Side-chain edits in a minibinder against a Methanococcus vannielii phosphoribosyltransferase

The site on the target, hypoxanthine/guanine phosphoribosyltransferase from Methanococcus vannielii, mixes hydrophobic side chains with acidic and basic ones across helices and adjoining loops. A binder has to cover the nonpolar surface while leaving nearby polar groups either a partner or access to water. All structures and binding effects described here are predicted by a model, and experiments might show something different.

Target sequence: MKRLLENSLETCPIVKRGPYHYFIHPISDGVPLVEPELLRDVSTRVIKMIDTNVDKIVTAEAMGIPIVTAVSIATDIPYVIMRKREYLLEGEVPVHQETGYSKGELYLNGINKGDKVVILDDVISTGGTLVAIIRALKRAGADIKDVVCIIDRGQGKNIVEKETGYKVKTLVKIEVVDGKVKILE

Starting design, a minibinder of 65 residues: NEEEDEKVLKEVMKIFQEMDDGDEEGLQKLKQMYEKEEKSPNPNARVLRRIAMLIILAENEIKNA

Each step modifies the incumbent, the best design so far, and is compared with it. The first makes two edits in the binder, F to Y at position 16 in helix 1 and L to W at position 54 in helix 3. F16 rests against target T44, I47 and K48, while L54 only grazes target A74. Predicted binding is far weaker, and the binder can no longer be placed reliably. The added hydroxyl or the bulky indole may be hard to accommodate, but their effects cannot be separated.

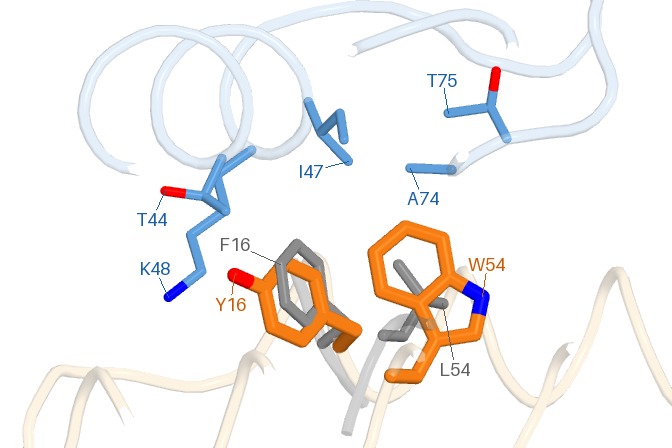
F to Y at position 16 and L to W at position 54, with old side chains gray, new ones orange, and target T44, I47, K48, A74 and T75 blue. Each close-up shows one of several predicted models, with close polar atoms joined by dashes; the text goes by what most predictions agree on, which may be fewer bonds.

The second step changes N to Q at position 60 in helix 3, where the asparagine lies against target R40. This design comes out ahead in the prediction and becomes the incumbent. Q60 contacts target E37 and R40, forming hydrogen bonds to R40 and to the E37 backbone. One extra methylene probably brings the amide within reach of both.

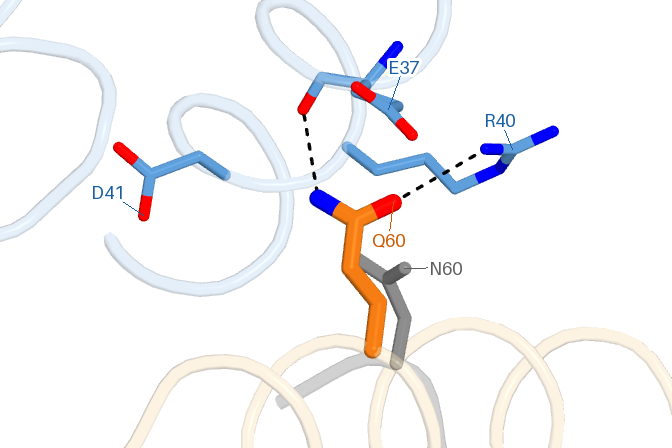
N to Q at position 60, beside target E37, R40 and D41.

Next is Q to H at position 17 in helix 1, whose glutamine hydrogen-bonds to the target backbone at I47 and I50. The modelled interaction gets much weaker. H17 keeps only the bond to I50, and losses elsewhere include binder M13's contact with target I47 and binder E61's salt bridge to target K48. A rigid ring seems unable to bridge two backbone sites as the flexible amide does.

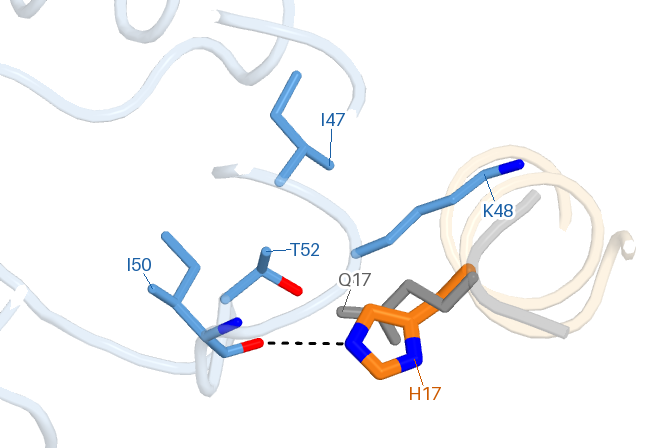
Q to H at position 17, with target I47, K48, I50 and T52.

The fourth step pairs F to I at position 16 with Q to F at position 60. F16 covers target T44, I47 and K48, and Q60 hydrogen-bonds to target E37 and R40. The result is a far poorer predicted binder. I16 hardly reaches I47 and K48, while F60 lies against target L4, E37, R40 and D41 without hydrogen bonds. Either the lost packing or the lost polar bonds could be responsible.

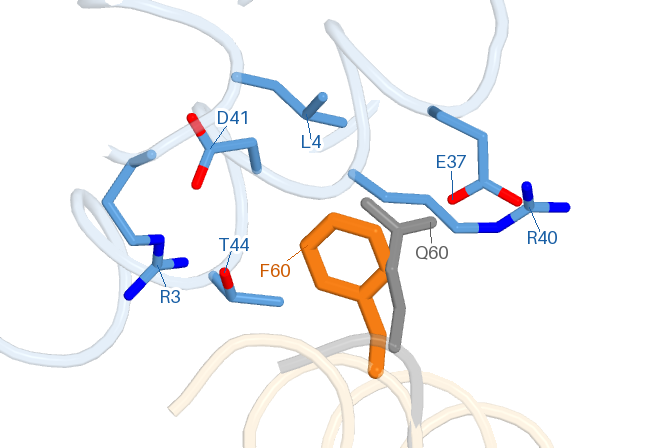
Q to F at position 60, among target L4, E37, R40 and D41.

M to N at position 13 replaces a helix 1 residue that leans on target I47 and T52. The variant is predicted to bind far worse. N13 just brushes T52, and binder E61 loses its salt bridge to target K48. A short polar amide is probably a poor substitute for a long nonpolar chain beside isoleucine.

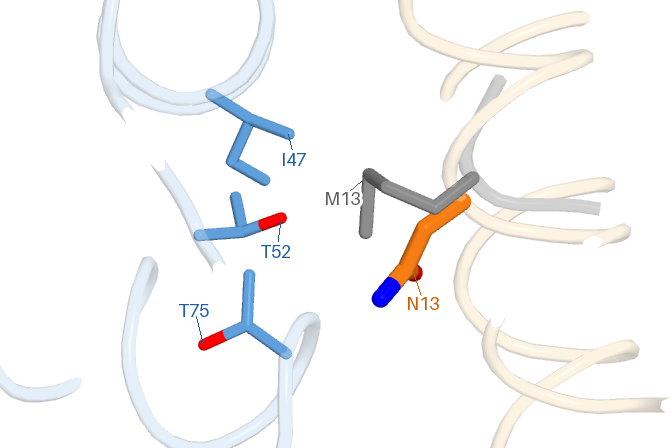
M to N at position 13, near target I47, T52 and T75.

The sixth step makes the edit D to F at position 21, in a binder loop, where the aspartate forms a salt bridge with target R3. Predicted binding is stronger, and F21 joins Q60 in the incumbent. The ring lies against R3, while binder M53 gains contact with target I73 and binder E61 shifts its packing from R3 to target T44. Arginine offers a broad surface as well as a charge, and covering it may be worth more than an ion pair competing with water.

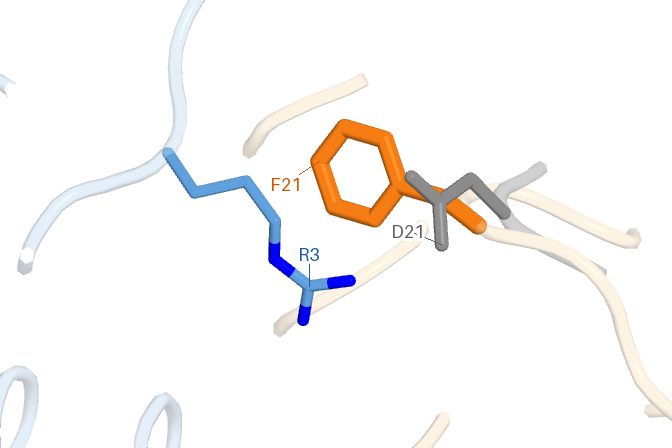
D to F at position 21, next to target R3.

E to D at position 61 shortens a helix 3 residue that touches target T44 and forms salt bridges with target R3 and K48. Predicted binding is about the same, so E61 stays. D61 keeps both bridges, though it leaves T44 and sits near the like charge of target D41. The charge appears to matter more here than the length.

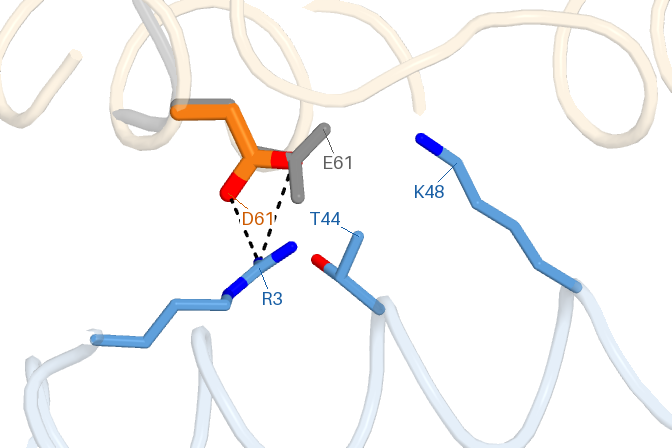
E to D at position 61, with target R3, T44 and K48.

The eighth step changes M to L at position 13, again replacing the methionine that contacts target I47 and T52. The design comes out behind in the prediction. L13 retains T52 but loses I47, and new contacts from binder Q17 to I47 and binder R46 to target D76 do not compensate. Leucine costs less than asparagine did, suggesting that both nonpolar character and reach count.

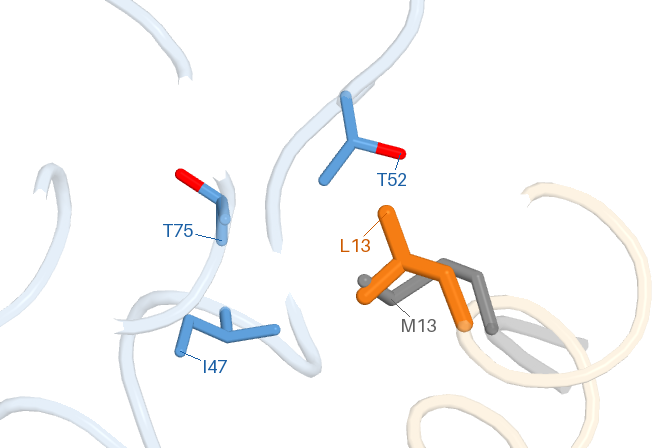
M to L at position 13, near target I47, T52 and T75.

M to A at position 53 trims a helix 3 side chain that rests on target I73 and A74. The modelled interaction is essentially unchanged, and the incumbent stands. A53 still touches A74, so the lost I73 contact probably contributes little.

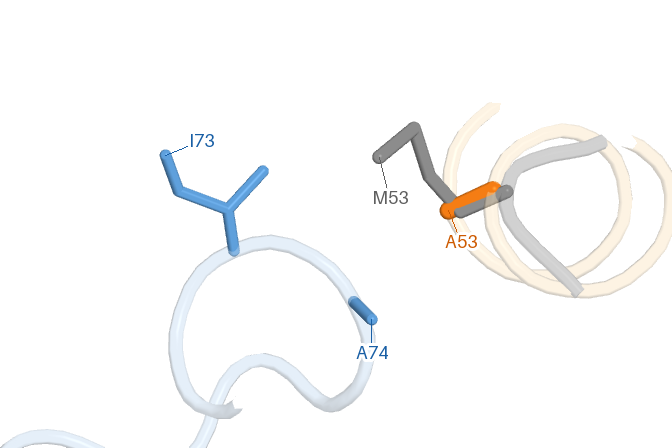
M to A at position 53, beside target I73 and A74.

The tenth step introduces L to P at position 54, where the leucine makes only glancing contact with target A74. This is a poorer predicted binder. P54 has no consistent target contact, and binder M53 loses target I73. Proline lacks the backbone NH used in helical hydrogen bonding, so it may distort helix 3.

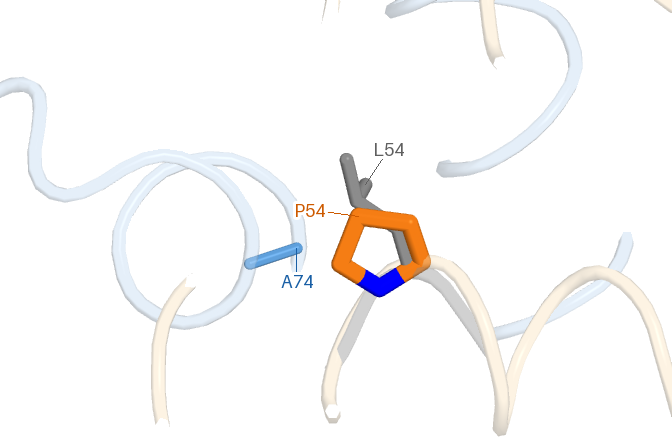
L to P at position 54, with target A74.

R to N at position 49, also in helix 3, replaces an arginine that forms a salt bridge with target D76. The prediction puts the variant about level with the incumbent, which is retained. N49 makes no lasting contact with the target. The bridge appears dispensable in this setting, perhaps because binder R50 also engages D76.

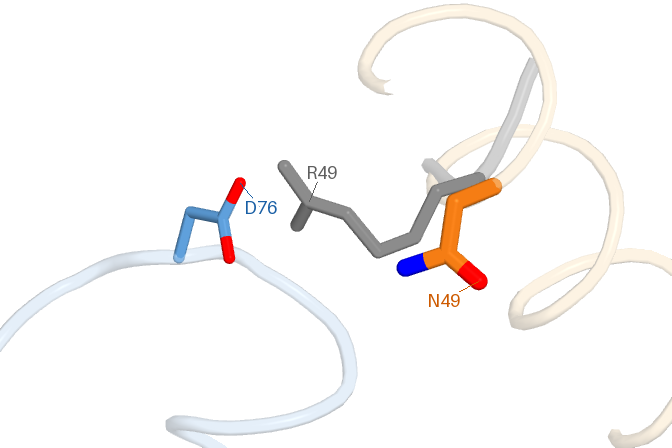
R to N at position 49, with target D76.

The twelfth step combines L to F at position 57 and E to Q at position 61, both in helix 3. L57 sits against target R40 and T44, and E61 pairs with target R3 and K48 while touching T44. The design falls far behind in the prediction. F57 keeps the leucine's contacts and adds target A74, whereas Q61 touches K48 and forms neither salt bridge. Losing the charge is a plausible cause, although the larger ring may also contribute.

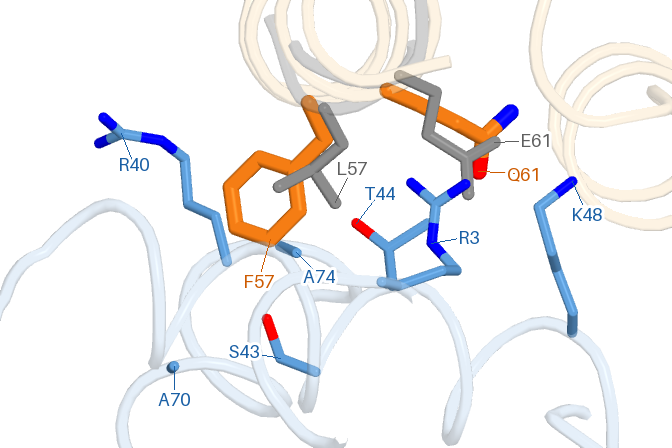
L to F at position 57 and E to Q at position 61, among target R3, R40, T44, K48 and A74.

F to I at position 16 now comes alone, removing the ring that lies across target T44, I47 and K48. Predicted binding is much weaker. I16 only skims I47 and K48, binder M13 loses I47, and binder M53 loses target A74. The shorter, branched side chain apparently cannot fill the ring's space. This edit could account for the fourth step's result, leaving the effect of F60 unresolved.

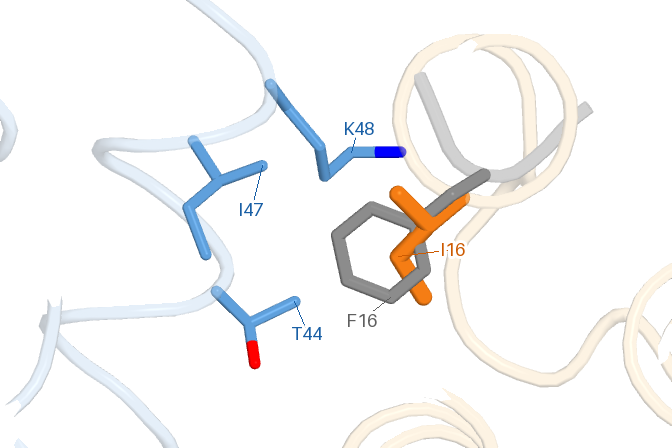
F to I at position 16, facing target T44, I47 and K48.

The fourteenth step joins F to N at position 21 with M to W at position 53. F21 lies on target R3, and M53 on target I73 and A74. The modelled interaction gets far weaker. N21 scarcely meets R3, and W53 keeps only I73. Uncovering R3 and crowding helix 3 are both possible explanations, and neither edit is tested alone.

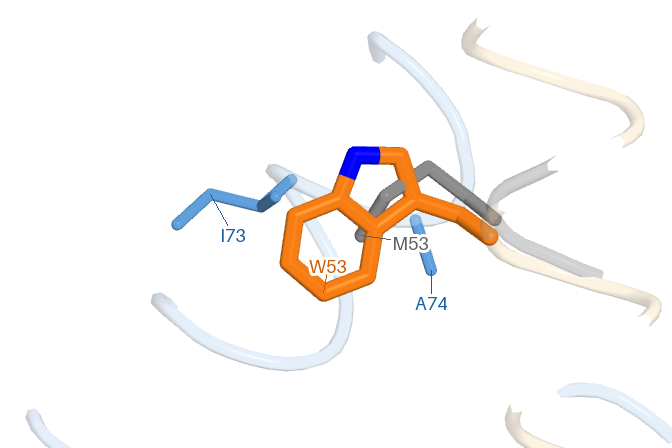
M to W at position 53, beside target I73 and A74.

The next step brings E to R at position 4 in helix 1 and R to V at position 50 in helix 3. Binder E4 has no regular target contact, while R50 lies against target T75 and D76, hydrogen-bonding to the T75 backbone and forming a salt bridge with D76. The variant is predicted to bind better, and both edits enter the incumbent. R4 also stays off the target and V50 only grazes target A74, T75 and D76, but binder R46 gains packing and a salt bridge with D76. R46 may take over part of the role of R50, yet the contacts do not clearly explain the gain, and neither edit can be credited alone.

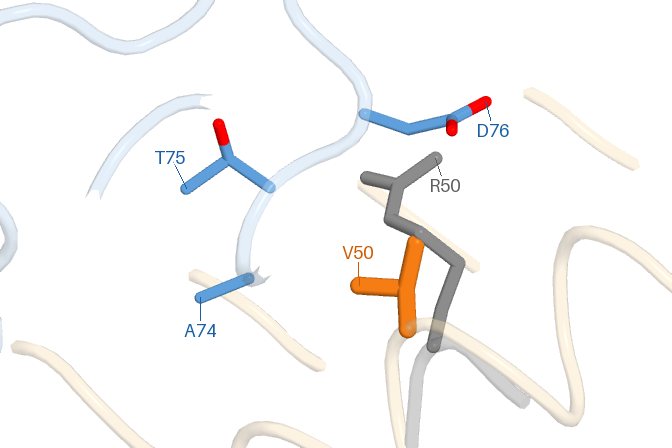
R to V at position 50, near target A74, T75 and D76.

The sixteenth step makes K to R at position 7 in helix 1 and R to N at position 49. Binder K7 has no persistent target contact, and R49 now only brushes target D76. Predicted binding is weaker. R7 remains out of contact, and N49 lightly touches target I73. The contacts offer little explanation: the previously neutral edit at position 49 may matter once R50 is gone, or R7 may carry its own cost.

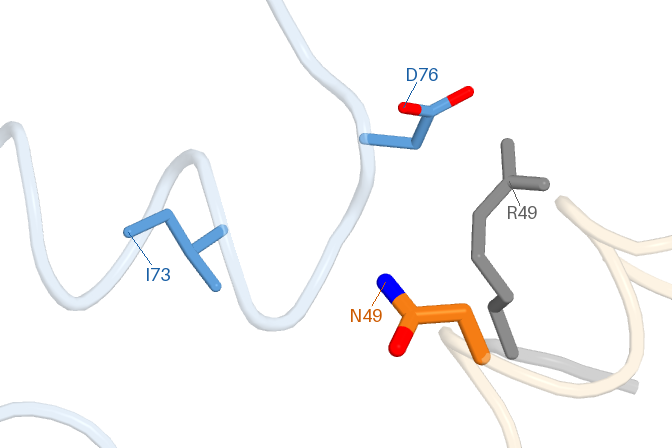
R to N at position 49, with target I73 and D76.

The best design overall comes from the fifteenth step and is a far better predicted binder than the start, with a confidently modelled interface. It carries E to R at position 4, D to F at position 21, R to V at position 50 and N to Q at position 60.

Final sequence: NEERDEKVLKEVMKIFQEMDFGDEEGLQKLKQMYEKEEKSPNPNARVLRVIAMLIILAEQEIKNA

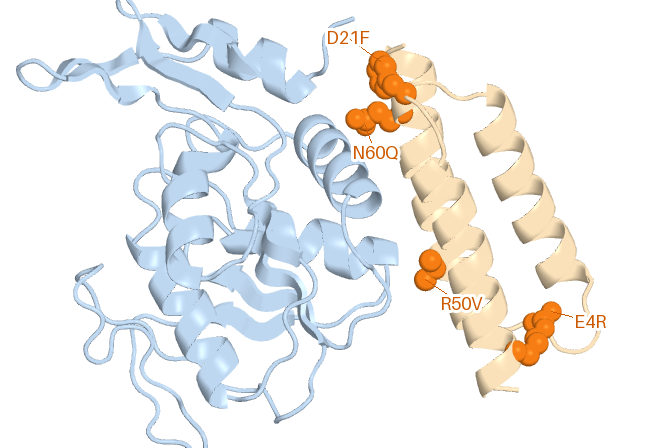
The final complex, with the target pale blue, the binder pale orange and side chains that differ from the start as orange spheres.

Against this target, the predictions favor a binder whose helix 1 covers the region around target I47 with a long nonpolar methionine at position 13, a phenylalanine ring at 16 and a glutamine at 17 that bonds to the target backbone. In the following loop, the backbone of binder M19 hydrogen-bonds to target K48, and an aromatic ring at 21, against target M1 and R3, is preferred to aspartate. On helix 3, they favor glutamine at 60 for target E37 and R40, and apparently an acid of either length at 61 for target R3 and K48. Binder L57 on target R40 and binder R46 paired with target D76 extend that face, and position 53 tolerates alanine. R4 and V50 are supported only as a pair. The predictions argue against shorter side chains at 13, isoleucine at 16, histidine at 17 and proline at 54, and, less certainly because the edits came in pairs, against tyrosine at 16, a neutral residue at 61 and larger aromatics along helix 3.